# Variants of a nanobody against a DUF2383 domain-containing protein

The target, a DUF2383 domain-containing protein from the Bacteroidota/Chlorobiota group: METNKTIDALNNLVEINNDRVEGYETALKETDAADLKTLFKNLIGTSQNNLNALSEEVLRLGGEPTASTRITGKFFRAWMDVKAALTGNDRHQILASCEFGEDKALEAYEEALKDSSKFSPEQVTMIREQQTRLRADHDRVRSLRDAAA

The starting binder, a nanobody of 124 residues: EVQVVESGGGLVQPGGSLRLSCAASGFTFPFRHVHVAWYRQAPGNQHERVAIITVANIAFYRDSVKGRFTISRDNAKNTGYLQMNSLKSEDTAVYYCATLLALTKRSSDVTKYWGQGTQVTVSS

The two are predicted to dock like this:
Amino acid sequence: METNKTIDALNNLVEINNDRVEGYETALKETDAADLKTLFKNLIGTSQNNLNALSEEVLRLGGEPTASTRITGKFFRAWMDVKAALTGNDRHQILASCEFGEDKALEAYEEALKDSSKFSPEQVTMIREQQTRLRADHDRVRSLRDAAA
Amino acid sequence: EVQVVESGGGLVQPGGSLRLSCAASGFTFPFRHVHVAWYRQAPGNQHERVAIITVANIAFYRDSVKGRFTISRDNAKNTGYLQMNSLKSEDTAVYYCATLLALTKRSSDVTKYWGQGTQVTVSS
Repeated sequence: METNKTIDALNNLVEINNDRVEGYETALKETDAADLKTLFKNLIGTSQNNLNALSEEVLRLGGEPTASTRITGKFFRAWMDVKAALTGNDRHQILASCEFGEDKALEAYEEALKDSSKFSPEQVTMIREQQTRLRADHDRVRSLRDAAA
Repeated sequence: EVQVVESGGGLVQPGGSLRLSCAASGFTFPFRHVHVAWYRQAPGNQHERVAIITVANIAFYRDSVKGRFTISRDNAKNTGYLQMNSLKSEDTAVYYCATLLALTKRSSDVTKYWGQGTQVTVSS
């Protein structure tokens, strides 16, 4: 198992969680709805926990956790949609755009697990635990979106 | 030109404390985008990382210093810190600050900016 391939694969997941934290921190500042603020804080918290575990593992392997200098990843367009919905104060569209972004985060974890040979059994366990929590977050966003229809 | 300058080293007795500072300047990018790490090298040994604080403000420590050293950062001042408590003779080394720029997910794309080092000596 090549250590650099493992580091790069973990950094894919670091990048996704960086994007989630930055995106929801922006959304948190731009909403006045108390329940959306609570939701966004919880979503940020999930990614901060994920970043702690992923960053520790990257560092242990001799790599460096990736840092973003701008929002340029796959999620940039999703976050532009969330920002537009926040400007219009459209609760259903805000949550629908968040749910779309959550789908993309789950897809990235599924992609990582499809080629789990890059990871040790302990790393797979960590990634699966993170995926489970992200799925719970996704389902919460979807439930709130459906309630706002 | 990026410059990294350590300060705060010196001679202390066992059980003493020192606070190291790492002042960075000359970046073309915000300081908040670098990890700050402290390395040390004793005579005859290789560099070893003693602590790192990531861009996410998460700190990681070498086992031998956990509970005794605390890394922190002040992004407004472009400065990192290492608080060293309960110092032992084995902590004697030249301490180097490094700022690490990891703008891509590729492990080969990390840029490191090193300081010149500051001597820490723990002796009776």

Residues are numbered sequentially along each chain, without an antibody numbering scheme. All structures and binding outcomes here are computational estimates, and none has been measured.

The site combines helical surfaces of the target with a loop running from Gly63 to Ser68. In the binder's second complementarity-determining region (CDR2), Ile52, Ile58 and Phe60 rest on the target helix between Leu51 and Leu59. CDR3 follows the target loop and reaches another helix at Ile7, Asp8, Asn11 and Asn12. Within that loop, target Glu64 meets the binder's Leu100 and Val110 and forms a salt bridge with its framework residue Arg49.

Each variant carries one mutation in the binder and is compared with its parent, the best design up to that point.

1. Leu103 to Ile, in CDR3, is predicted to make the binder inferior to the parent. Leu103 only grazes target Thr66, yet with isoleucine the binder cannot be placed reliably on the target. The two side chains are isomers, so shape may matter here, though the sparse contact does not explain the loss. Leu103 stays.

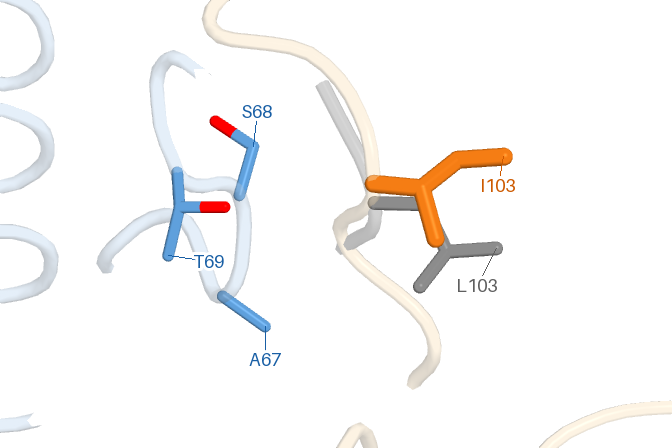
Leu103 to Ile beside target Ala67, Ser68 and Thr69, with the old side chain in gray, the new one in orange and target residues in blue. Dashes in these pictures mark polar contacts in a single prediction; the text follows the consensus of the predictions, so the two can differ.

2. Ala102 to Lys, in CDR3, leaves the binder's predicted potency about the same. The backbone hydrogen bond to target Ala67 survives, and the lysine adds packing against target Glu64 and Thr66. Among other shifts, binder Lys105 gains a salt bridge to target Glu15 while binder Arg49 loses its bridge to Glu64. Gains and losses may roughly cancel, and the parent keeps Ala102.

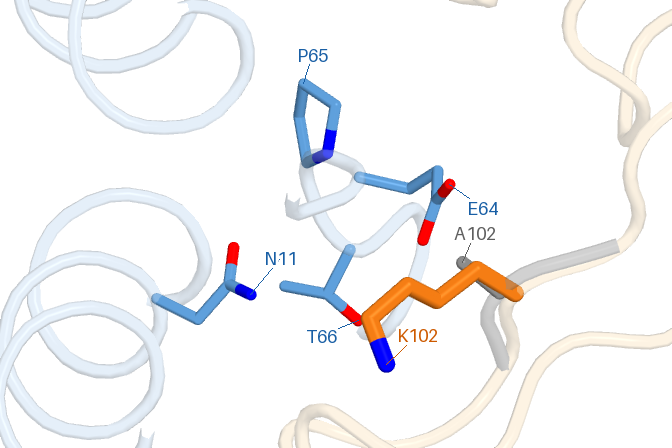
Ala102 to Lys, with target Asn11, Glu64, Pro65 and Thr66.

3. Our model suggests that Ala56 to Asn, in CDR2, enhances recognition of the target. Alanine has no consistent partner, whereas asparagine reaches far enough to brush target Asn18 and Leu51. A somewhat longer, polar side chain plausibly suits a spot beside another amide, although such light contacts are only a partial explanation. Asn56 is carried forward.

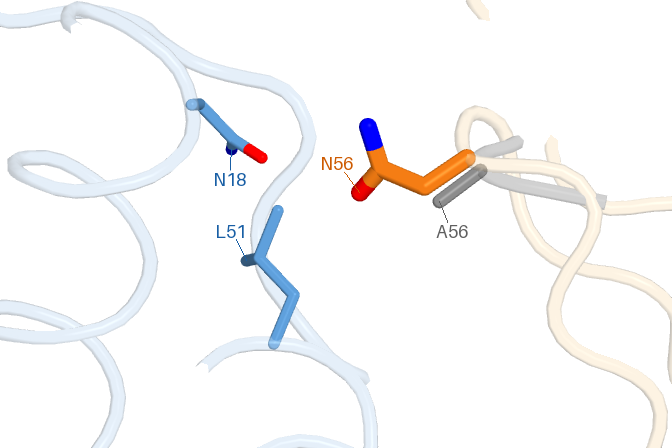
Ala56 to Asn, with target Asn18 and Leu51.

4. The Arg106 to Gly variant, in CDR3, looks like a far worse binder than the parent in the prediction. Arginine makes only glancing contact with target Asp8, but without it no dependable binding arrangement emerges. Its positive charge may complement that aspartate, and glycine may also loosen the loop. Arg106 is retained.

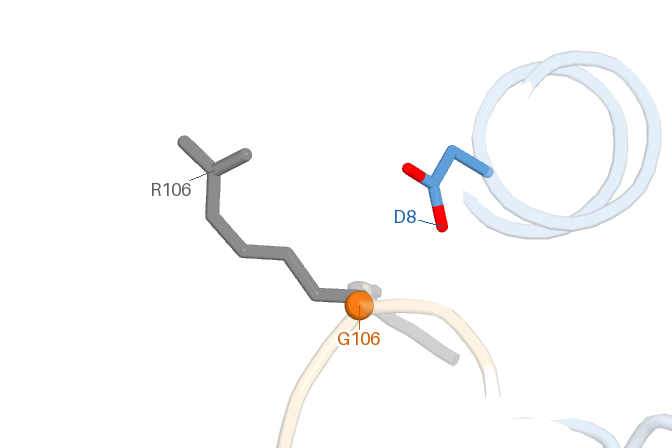
Arg106 to Gly, with target Asp8.

5. According to the structural model, Leu103 to Tyr decreases binding to the target. Leucine lightly touches target Thr66 and Ser68, and the larger tyrosine settles against Ser68, so closer contact brings no benefit. Taken with the isoleucine result, this suggests that leucine's particular shape suits CDR3 in a way the target contacts do not reveal. The parent is unchanged.

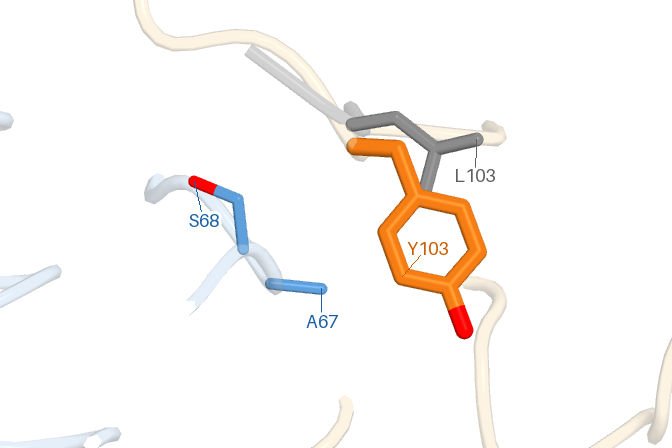
Leu103 to Tyr, with target Ala67 and Ser68.

6. Against the target, the Lys105 to Ser variant, in CDR3, is expected to perform worse than the parent. Lysine lies along target Asn11 and Asn12, hydrogen bonding to Asn12 and, through its backbone, to Asn11. Serine keeps the Asn11 packing and the Asn12 bond but loses the rest. It is probably too short to cover this patch of helix, and Lys105 stays.

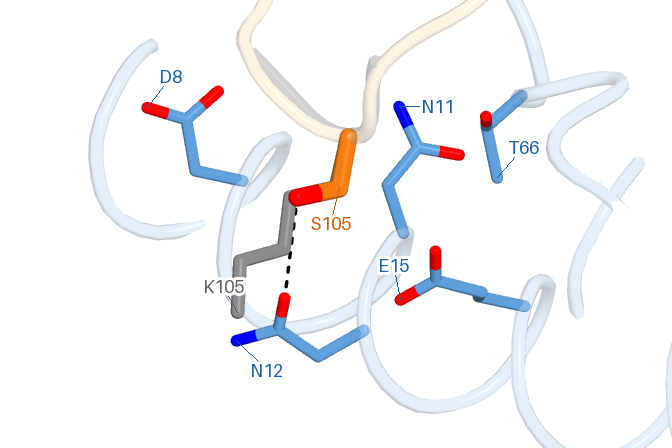
Lys105 to Ser, with target Asp8, Asn11, Asn12, Glu15 and Thr66.

7. In terms of predicted binding, Ile58 to Leu, in CDR2, makes the binder far superior to the parent. Both side chains sit against target Leu51 and Asn52, so the identity of the partners cannot explain the gain. Leucine branches one carbon farther from the backbone, which may let the same hydrophobic volume fit the helix more snugly. Leu58 joins Asn56 in the new parent.

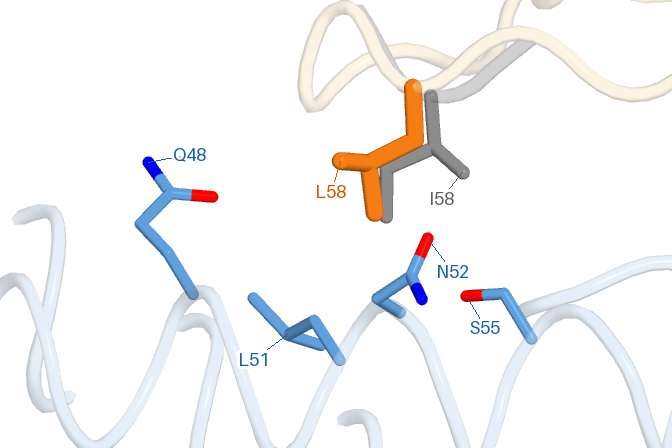
Ile58 to Leu, with target Gln48, Leu51, Asn52 and Ser55.

8. Ser107 to Glu, in CDR3, renders the binder much less potent in the model. Serine nestles against target Ile7 and hydrogen bonds to target Asp8 through both backbone and side chain. Glutamate keeps only the backbone bond of these, while contacting target Gly63 and bonding to the backbone of target Glu64. This puts its negative charge close to that of Glu64, so repulsion probably adds to the cost of replacing a small residue. Ser107 remains.

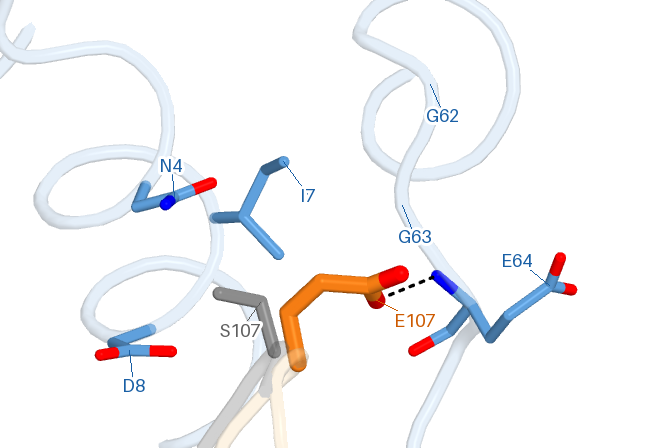
Ser107 to Glu, with target Ile7, Asp8, Gly63 and Glu64.

9. Our model suggests that Phe60 to Glu, in CDR2, severely hinders recognition of the target. The phenyl ring spreads across target Asn52, Ser55, Glu56 and Leu59, whereas the glutamate variant yields no trustworthy complex. The likely cause is the loss of a broad nonpolar face, made worse by bringing an acid toward Glu56. Phe60 is kept.

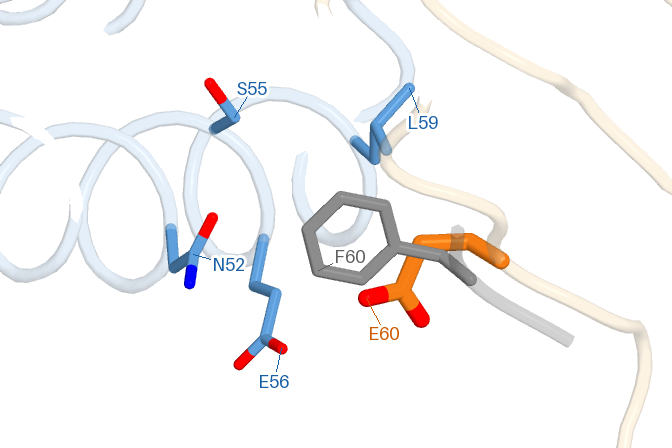
Phe60 to Glu, with target Asn52, Ser55, Glu56 and Leu59.

10. The Thr104 to Ser variant, in CDR3, looks about as good a binder as the parent when modelled. Either residue hydrogen bonds to target Thr66 through its own backbone, which presumably explains why threonine's methyl group matters little. With no clear gain, the parent keeps Thr104.

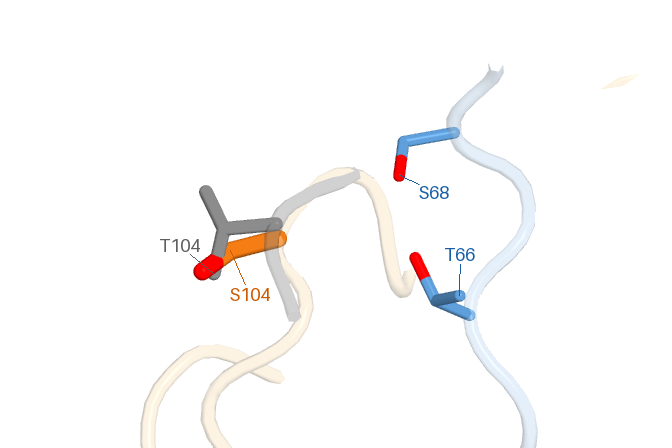
Thr104 to Ser, with target Thr66 and Ser68.

11. According to the structural model, Lys112 to Phe, in CDR3, greatly decreases binding. Both residues merely skim target Glu64, so the contacts alone say little. Chemically, the mutation replaces a group that can interact favorably with a carboxylate by a ring with neither charge nor hydrogen bond donor, which may account for the loss. It is not carried forward.

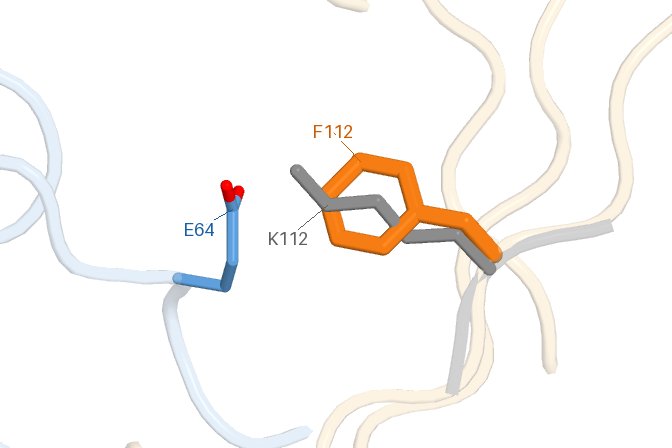
Lys112 to Phe, with target Glu64.

12. The Leu58 to Pro variant is predicted to perform far worse against the target than the parent. Proline still meets target Leu51 and Asn52, but contacts shift elsewhere. For example, binder Arg32 gains a salt bridge to target Glu22, while binder Ser107 loses its packing on target Ile7 and its backbone bond to Asp8. Proline's constrained ring may reshape CDR2 and alter how the whole binder sits. Leu58 stays.

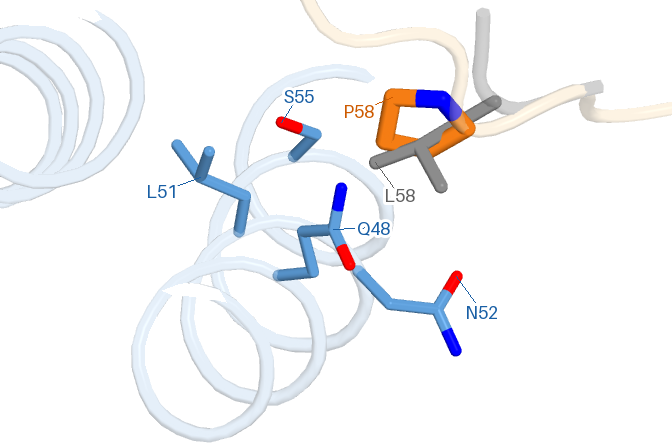
Leu58 to Pro, with target Gln48, Leu51, Asn52 and Ser55.

13. Ser107 to Leu is expected to make the binder far inferior to the parent. Where serine engages target Ile7 and Asp8, leucine leaves the binder with no well-defined position on the target. Both leucine and glutamate are larger than serine and lack its hydroxyl, suggesting that this spot needs a small hydrogen bond donor. Ser107 is retained.

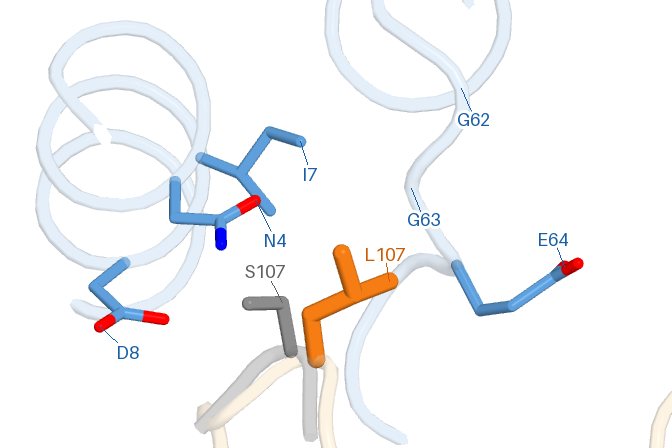
Ser107 to Leu, with target Ile7, Asp8, Gly63 and Glu64.

14. Lys112 to Tyr renders the binder more potent in the prediction. Lysine's faint contact with target Glu64 gives way to both packing and a hydrogen bond. Binder Ser107 also gains contact with target Gly63 and the Glu64 backbone, although binder Lys105 loses its Asn12 packing and Glu15 salt bridge, and binder His35 its packing on target Pro65. Because phenylalanine fares so poorly in the same parent, tyrosine's hydroxyl is the likely key. Tyr112 is carried forward.

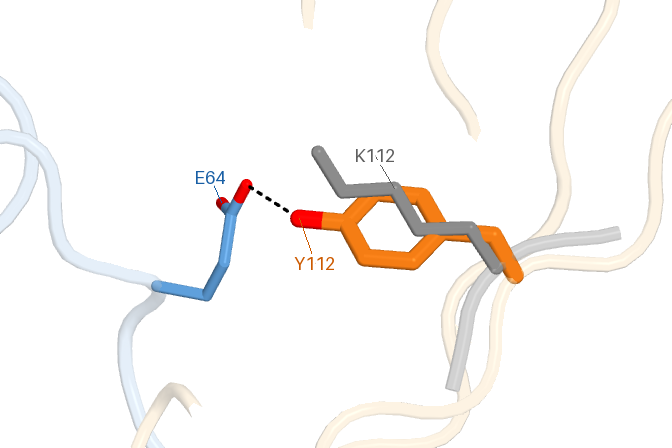
Lys112 to Tyr, with target Glu64.

15. Our model suggests that Val110 to Asn, in CDR3, strongly hinders recognition of the target. Valine's packing against target Glu64 is exchanged for a hydrogen bond. Binder Ser107 loses its hold on target Gly63 and Glu64, while binder Lys105 regains contacts with target Asn12 and Glu15. A glutamate has nonpolar carbons as well as a charged tip, and covering them may be worth more here than another hydrogen bond. Val110 stays.

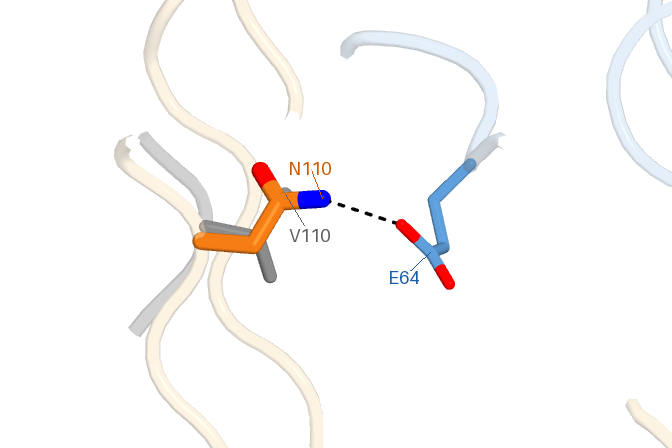
Val110 to Asn, with target Glu64.

16. The Arg106 to Ile variant looks, by computation, like a much worse binder than the parent. Like arginine, isoleucine only brushes target Asp8. Next door, binder Lys105 gains contacts with target Asn12 and Glu15 but loses its backbone bond to Asn11, and binder Ser107 lets go of target Gly63 and Glu64. Since flexible glycine and bulky isoleucine both fare badly, arginine's charge or its influence on loop shape may be what counts. Arg106 remains.

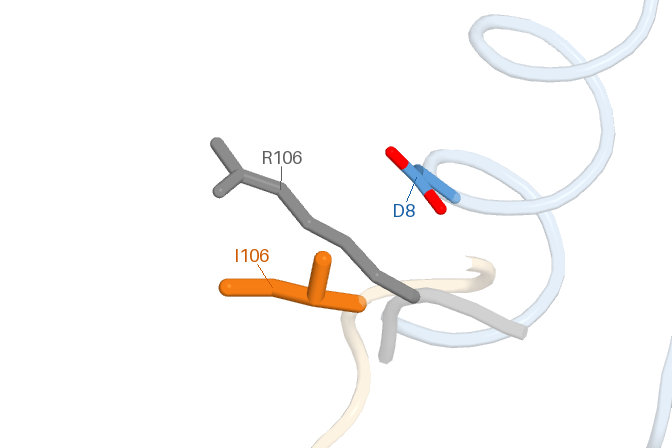
Arg106 to Ile, with target Asp8.

17. According to the structural model, Val55 to Leu, in CDR2, sharply decreases binding. Valine rests against target Ala67, but with leucine no convincing complex forms. Both are hydrophobic, so the extra carbon or the different branching probably fits poorly against the target loop. Val55 is kept.

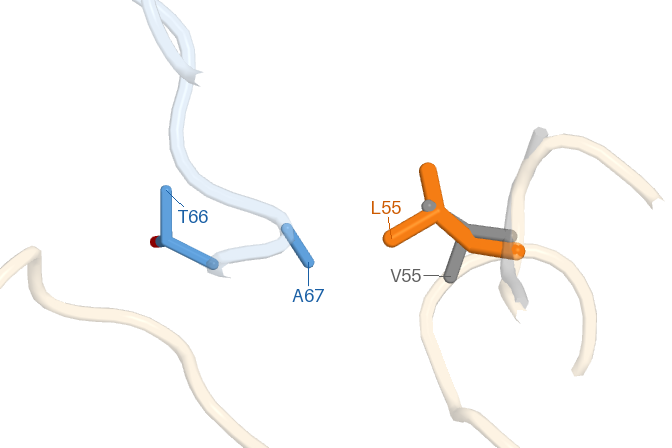
Val55 to Leu, with target Thr66 and Ala67.

The best design of the series is variant 14, which combines Ala56 to Asn, Ile58 to Leu and Lys112 to Tyr. It is predicted to bind far better than the starting nanobody, and its interface is modelled with confidence.

Its sequence: EVQVVESGGGLVQPGGSLRLSCAASGFTFPFRHVHVAWYRQAPGNQHERVAIITVNNLAFYRDSVKGRFTISRDNAKNTGYLQMNSLKSEDTAVYYCATLLALTKRSSDVTYYWGQGTQVTVSS

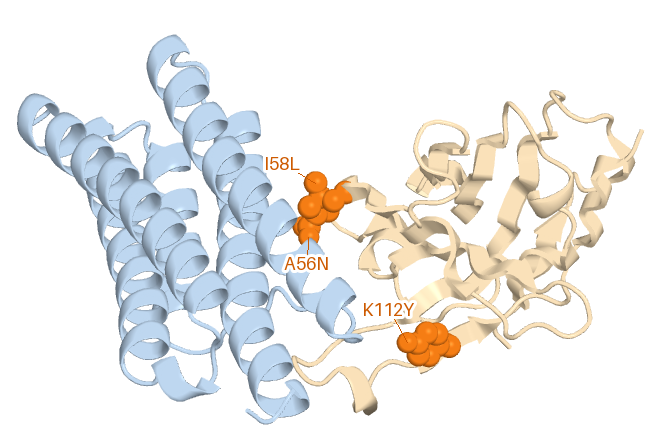
The whole final complex, with the target in pale blue, the binder in pale orange and the side chains that differ from the start as orange spheres.

Along the target helix from Leu51 to Leu59, the predictions favor closely fitted hydrophobic side chains from the binder: Leu58 and the broad ring of Phe60, alongside Ile52. Nearby, they favor a compact Val55 against target Ala67 and a polar Asn56, which in the final complex hydrogen bonds to target Asn18.

On the target loop, Glu64 is the focus. The binder offers it a salt bridge from Arg49, nonpolar packing from Leu100 and Val110, and both a ring and a hydroxyl from Tyr112, while the small Ser107 bonds to its backbone. Binder positions 102 and 104 hold target Thr66 and Ala67 through backbone bonds and tolerate the replacements tried. Elsewhere in CDR3, the predictions prefer leucine at 103 and long, basic side chains at 105 and 106.

The changes to avoid in the binder, on these predictions, are glutamate at 60 or 107, extra bulk at 55 or 107, proline at 58, a polar amide at 110 and a ring without a hydroxyl at 112. Leu103 and Arg106 are also best left in place, even though they hardly touch the target.